Researcher: The target is a glycosyl transferase family 51 domain-containing protein from Burkholderiaceae, possibly just one domain of it: MQSRWVSYDKISNNLKRAVLVSEDDIFFQHSGVRVEDMQKAWQKNQQKTQASNKSKTALRGGSTITQQLAKNLFLSSEQNYLRKGQELIITGLLELMLSKQRLYEIYLNSVEWGEGIFGIGAASQHYYATSPAALDRNQAAALASALPAPKCFDKQQYCRRGSINYSARQEFILENMDRVALAPNPKK

The starting design is a 68-residue minibinder: MSKKERVELASRVYREIAEEQGIDSKEYKKMDRRNQRYLELLGDDDDDEDIVSLIFLIEILLYVLRKR

A model of the two together, with the target as the first chain:
């Protein structure tokens, strides 16, 4: 599966920007977790603010790219409070020991894009018969739109009630791709 | 993804960490072989594998901290 690893510099910036809009728009600015996600989780527990305005960063349900890596690569699929604690600890360790660019490269090469389609190399070939370097804005936004439910994007049989409107997601991603940063804020 | 694929990706992450932190490749291979023996001894219990992964990440961090 991973024999088709694509180095970071061989992945189109269109795709890098599109995935940030879809999954973690401030990935390069945070240290693994986001204060806004903690506030939204608190508000959801209160139930009174469940329908509150979503920020531009709330495209997906609160997990950063690094948290997704920690969960998907290092933890079993069980969901409970103990696993969430382990996820956060591993997230912190990954952020301490790897650069954001390396974390993102690993993510793009490991995430699911369709049924049995892992990594951007396989995804760009599967959907568009092209390399990840050649993905244009529309293709990148379409692929990024798939990430919350990649099997449904790939095959209708995996779609459930309330399936994601991928076209609307793609439009949102296209509108916001130029607003995300691909590098940490300069410190000095 | 399958368990085999997850283990292969985790192994890559450990190597990326070793490269980023400047760990000598021979020393890293010794640490990795020890970790792999732990995984073999524990069998297929997912809870034990999760704990071993966390411990190995902590061992790598502690190694880095001792070298400075």
């Amino acid at each position: 599966m991973q024999s088709r690893w694509v180095s970071y510099d061989k992945i189109s910036n269109n795709l890098k920007r599109a995935v940030l809009v879809s999954e973690d728009d401030i990935f390069f600015q945070h240290s693994g977790v986001r204060v806004e996600d903690m506030q939204k989780a608190w508000q959801k527990n209160q139930q009174k603010t469940q329908a509150s305005n979503k920020s531009k960063t709330a495209l997906r349900g609160g997990s950063t790219i690094t948290q997704q890596l920690a969960k998907n690569l290092f933890l079993s699929s069980e969901q409970n409070y103990l696993r969430k604690g382990q996820e956060l600890i591993i997230t912190g360790l990954l952020e301490l020991m790897l650069s954001k660019q390396r974390l993102y490269e690993i993510y793009l090469n490991s995430v699911e894009w369709g049924e049995g389609i892992f990594g951007i190399g396989a995804a760009s070939q599967h959907y568009y018969a092209t390399s990840p370097a050649a993905l244009d804005r529309n293709q990148a936004a379409a692929l990024a739109s798939a990430l919350p439910a990649p099997k449904c994007f790939d095959k209708q049989q995996y779609c459930r009630r309330g399936s994601i409107n991928y076209s609307a997601r793609q439009e949102f991603i296209l509108e916001n791709m130029d607003r995300v940063a691909l590098a940490p804020n300069p410190k000095k | 993804m399958s368990k085999k694929e997850r283990v292969e990706l985790a192994s890559r992450v450990y190597r990326e960490i070793a490269e980023e932190q400047g760990i000598d490749s021979k020393e890293y291979k010794k640490m990795d072989r020890r970790n792999q023996r732990y995984l073999e001894l524990l069998g297929d219990d997912d809870d034990d594998e999760d704990i071993v992964s966390l411990i190995f990440l902590i061992e790598i961090l502690l190694y880095v901290l001792r070298k400075r």

Where does it sit?

Modeller: Binder helix 1 runs past the target's W5, L73, F74, L98, R102 and I106. Helix 3 lies against the target's S76, R83, I90, L93 and M97. All structures and outcomes here are computed predictions, not laboratory measurements.

Researcher: Take the binder replacement E16->F. That helix 1 glutamate touches the target's I106 and R102, forming a salt bridge with the arginine.

Modeller: It is expected to enhance affinity and becomes the running best. F16 keeps both neighbours and adds target W5. Covering nonpolar surface probably outweighs the lost bridge, especially as binder E19 and E20 can still pair with that arginine.

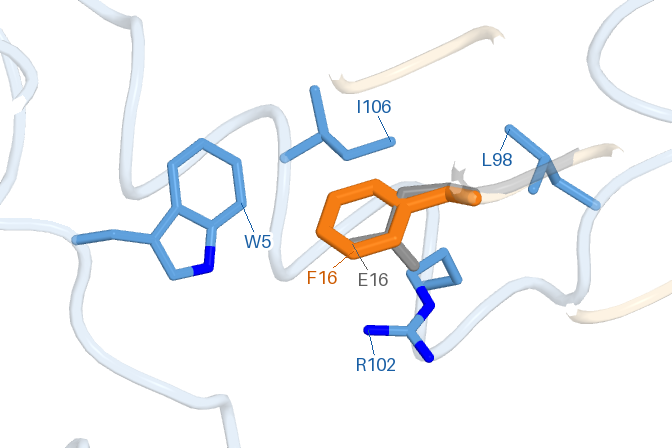
E16->F beside target W5, L98, R102 and I106, with the old side chain gray, the new one orange and target residues blue. These views use one predicted model apiece and draw its polar contacts as dashes; the text follows the consensus of the predictions, so the two can differ.

Researcher: What about V64->I, in helix 3? The valine has no consistent target contact.

Modeller: That is expected to reduce affinity, so valine stays. Isoleucine reaches target M97, but the contacts don't explain the decline.

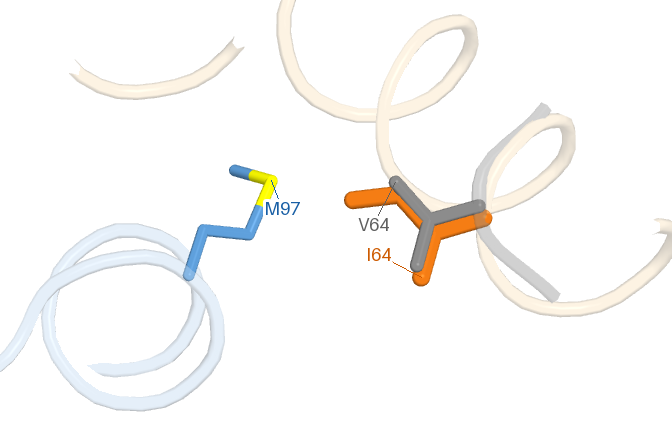
V64->I beside target M97.

Researcher: And L61->I, where the helix 3 leucine rests on target L96 and M97?

Modeller: Expect it to reduce affinity sharply. I61 keeps M97 but trades L96 for L93, and binder A10 loses target F74. Branching next to the backbone may suit this helical position poorly.

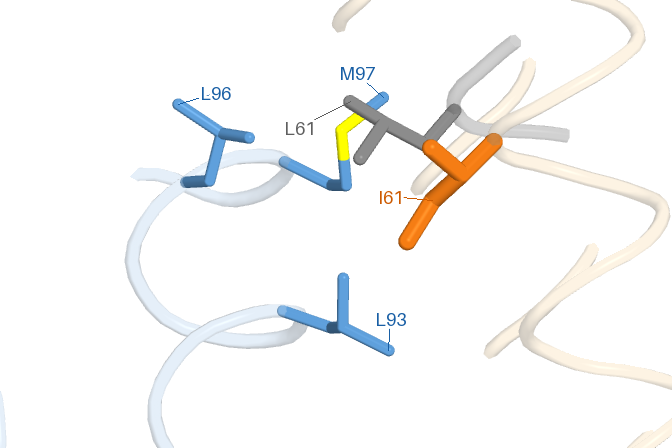
L61->I among target L93, L96 and M97.

Researcher: Y14 in helix 1 leans on target F74. How does Y14->W fare?

Modeller: This candidate is expected to reduce affinity. Tryptophan still meets F74, but binder L61 loses target L96. The larger ring perhaps disturbs how the helices sit.

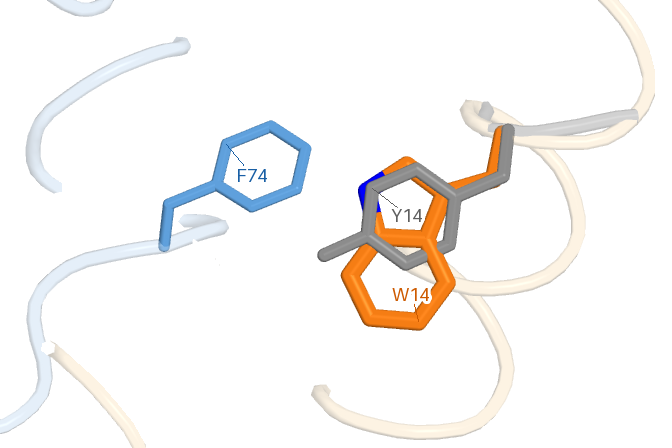
Y14->W beside target F74.

Researcher: R6->L? Early in helix 1, the arginine touches target L73 and hydrogen-bonds to the backbone of N72.

Modeller: It is expected to reduce affinity greatly. The placement of this candidate is too uncertain to describe new contacts. Leucine's side chain cannot hydrogen-bond, so a lost backbone anchor is a plausible cause.

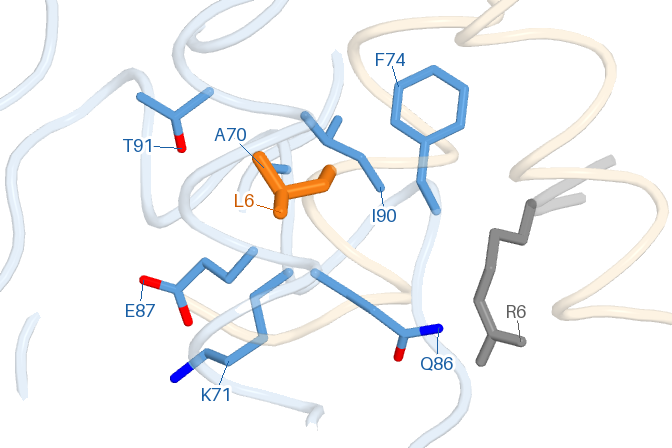
R6->L, overlaid on the running best's pose, with target A70, K71, F74, Q86, E87, I90 and T91.

Researcher: Consider M1->L/Y14->Q/F16->Y. Binder M1, in a loop, touches target F118; Y14 touches F74; and F16 touches W5, R102 and I106.

Modeller: Together they are expected to reduce affinity substantially. L1 keeps F118, and Y16 adds hydrogen bonds to target W5 and E105. However, Q14 leaves F74, and binder E20 loses its bond to the target's S99 backbone. Losing the ring at 14 may matter, but the replacements can't be judged separately.

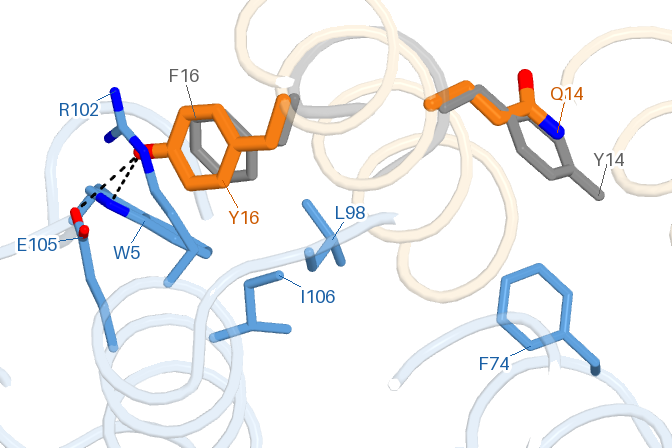
F16->Y/Y14->Q with target W5, F74, L98, R102, E105 and I106.

Researcher: What of E20->S? This helix 1 glutamate lies against target L98, forms a salt bridge with R102, and hydrogen-bonds to the side chain and backbone of S99.

Modeller: The change is expected to reduce affinity steeply. Serine only grazes L98 and R102. Short and uncharged, it presumably cannot span that polar network.

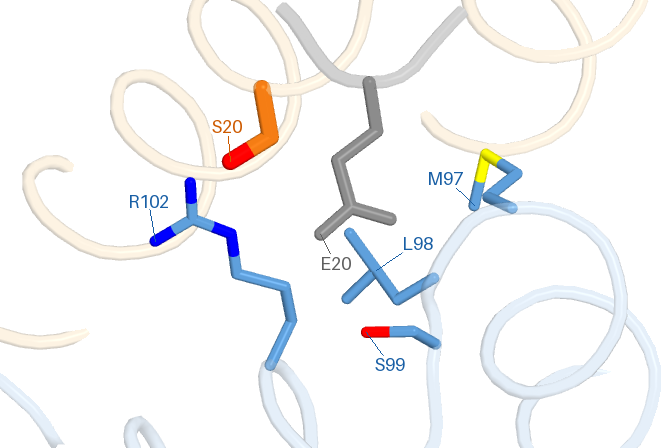
E20->S near target M97, L98, S99 and R102.

Researcher: How about E5->Q/S53->L/L61->Y? E5 in helix 1 brushes target M1 and Q2. In helix 3, S53 skims target F74, and L61 rests on L96 and M97.

Modeller: This combination is expected to enhance affinity and takes over as the running best. Q5 has no lasting contact, L53 settles against F74, and Y61 covers L93, L96 and M97. Binder L57 gains target F74 and M97 while leaving I90, and binder A10 and V13 leave F74. Fuller nonpolar packing by helix 3 is the likely benefit, though no single replacement can take the credit.

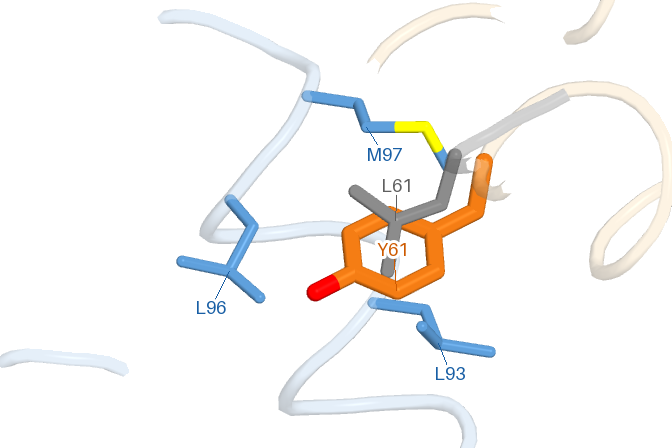
L61->Y among target L93, L96 and M97.

Researcher: E49->F, where the helix 3 glutamate makes no regular contact with the target?

Modeller: It is expected to enhance affinity, so it joins the running best. F49 makes no regular contact either, though binder R6 gains a hydrogen bond to the target's F74 backbone. The effect may be indirect; the contacts leave its cause open.

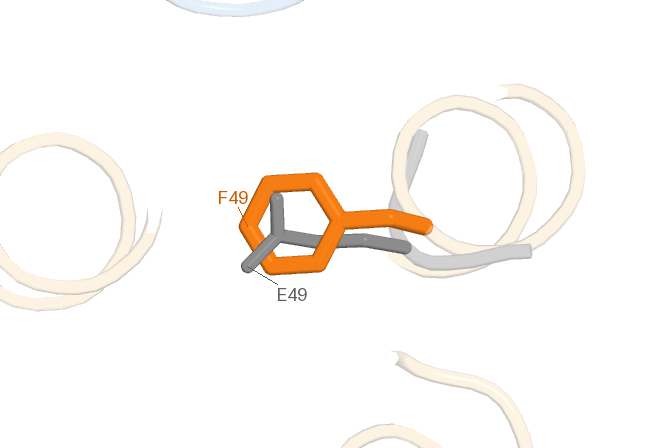
E49->F, with no target residue near enough to draw.

Researcher: Q21 in helix 1 hydrogen-bonds to the target's M97 backbone. What does Q21->N do?

Modeller: Predicted affinity is about the same, and glutamine stays. Asparagine makes the same bond, so either amide length seems to serve.

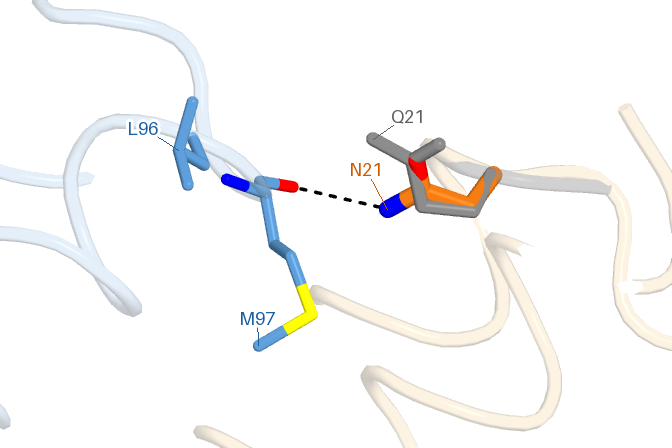
Q21->N near target L96 and M97.

Researcher: And E59->D, at a helix 3 position with no stable target contact?

Modeller: That is expected to leave affinity essentially unchanged, and isn't kept. Aspartate preserves the charge and also stays clear of the target.

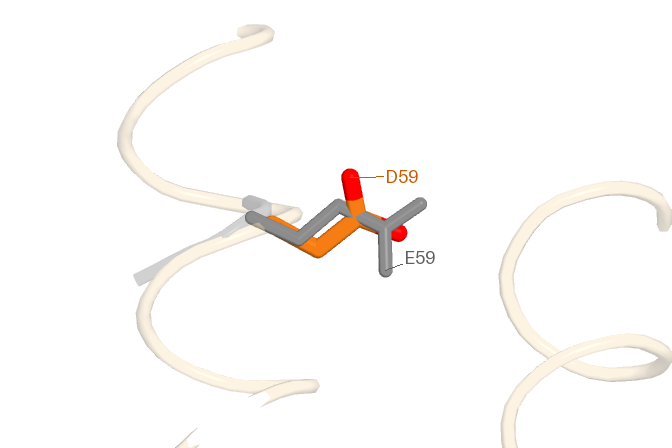
E59->D, with no target residue near enough to draw.

Researcher: K29->E reverses a charge in helix 2, where the lysine doesn't engage the target.

Modeller: Little change in affinity is expected, so lysine remains. Glutamate doesn't engage it either, and is probably too distant for its charge to matter.

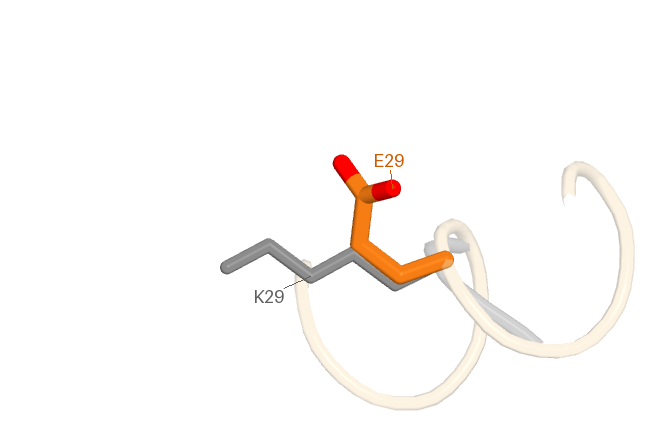
K29->E, with no target residue near enough to draw.

Researcher: What about R6->T/L9->N/E20->S, all in helix 1? R6 now bonds to the backbone of target L73 and F74, L9 touches W5, L73 and S110, and E20 holds L98, S99 and R102.

Modeller: The set is expected to reduce affinity severely. T6 and N9 retain only packing against L73, and S20 just brushes target M97 and L98. Helix 1 loses polar anchors at both ends, although E20->S alone might account for the drop.

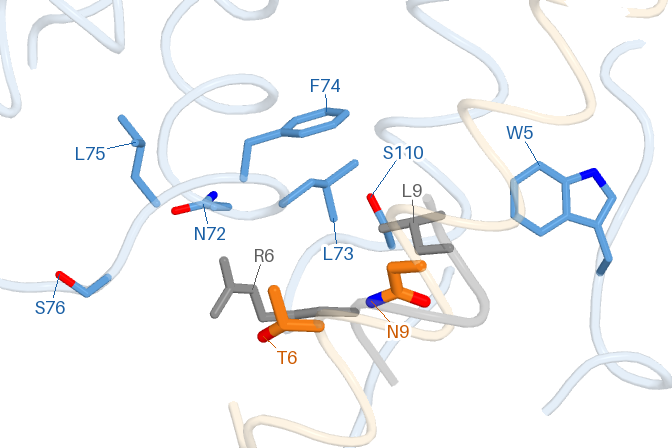
R6->T/L9->N with target W5, N72, L73, F74, L75, S76 and S110.

Researcher: D50->E? This helix 3 aspartate touches target L75, bonds to the side chain and backbone of S76, and forms a salt bridge with R83.

Modeller: Affinity is expected to hold roughly level, and aspartate stays. Glutamate keeps the bridge and backbone bond and adds target F74, but drops the S76 side-chain bond. Binder R6 also loses its F74 bond. The gains and losses may cancel.

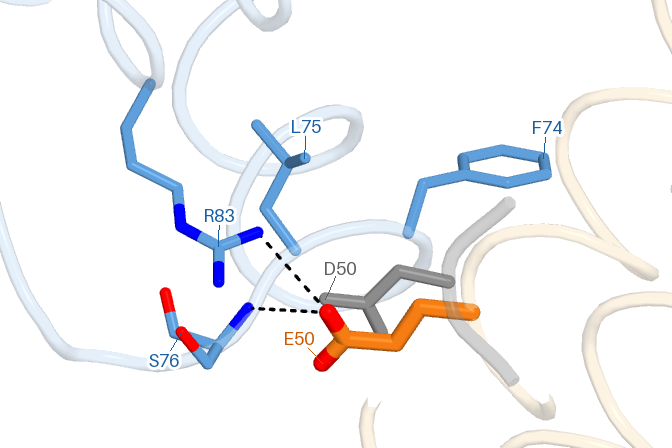
D50->E with target F74, L75, S76 and R83.

Researcher: And L9->I/I17->F/L53->V? Binder L9 meets target W5, L73 and S110; I17, also in helix 1, meets M97 and L98; and L53 meets F74.

Modeller: These are expected to reduce affinity markedly. I9 loses W5, F17 adds target L94, and V53 keeps F74. Binder R6 loses its bond to F74, Y14 loses its packing there, and L57 leaves target L93. Shape seems to matter even among nonpolar residues, though no one replacement can be blamed.

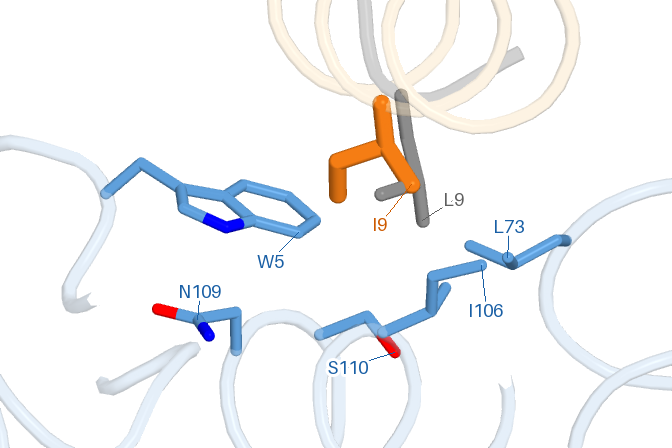
L9->I with target W5, L73, I106, N109 and S110.

Researcher: Which design is best overall?

Modeller: The one carrying E5->Q/E16->F/E49->F/S53->L/L61->Y. Its interface is confidently predicted, and these replacements are expected to enhance affinity greatly over the start: MSKKQRVELASRVYRFIAEEQGIDSKEYKKMDRRNQRYLELLGDDDDDFDIVLLIFLIEIYLYVLRKR

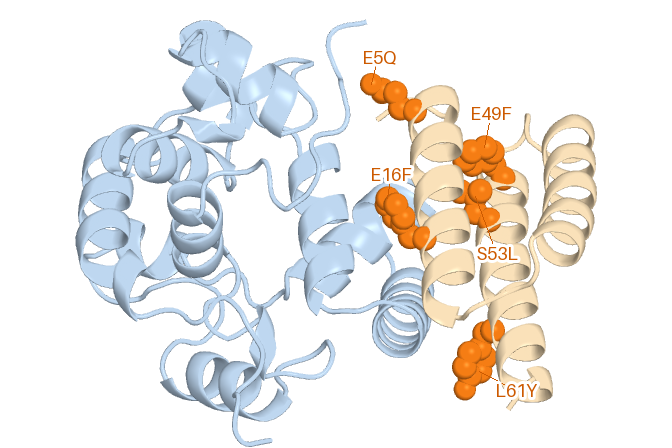
The final complex, with the target pale blue, the binder pale orange and side chains that differ from the start as orange spheres.

Researcher: So what does this target want from a binder?

Modeller: The predictions favor nonpolar packing secured by polar anchors. On helix 1, that means phenylalanine at 16 against target W5, R102 and I106, and tyrosine at 14 against F74. The anchors are arginine at 6 for the backbone around target L73, glutamate at 20 for S99 and R102, and an amide at 21 for the M97 backbone.

On helix 3, they favor either acidic residue at 50, facing target S76 and R83. Binder L53, L57 and Y61 cover the patch from target F74 to M97, though the evidence for L53 and Y61 comes from a combined change. Phenylalanine at 49 is favored for unclear reasons, while 29 and 59 tolerate the replacements tried.

The predictions argue against leucine at 6, serine at 20, tryptophan at 14, and isoleucine at 61 or 64.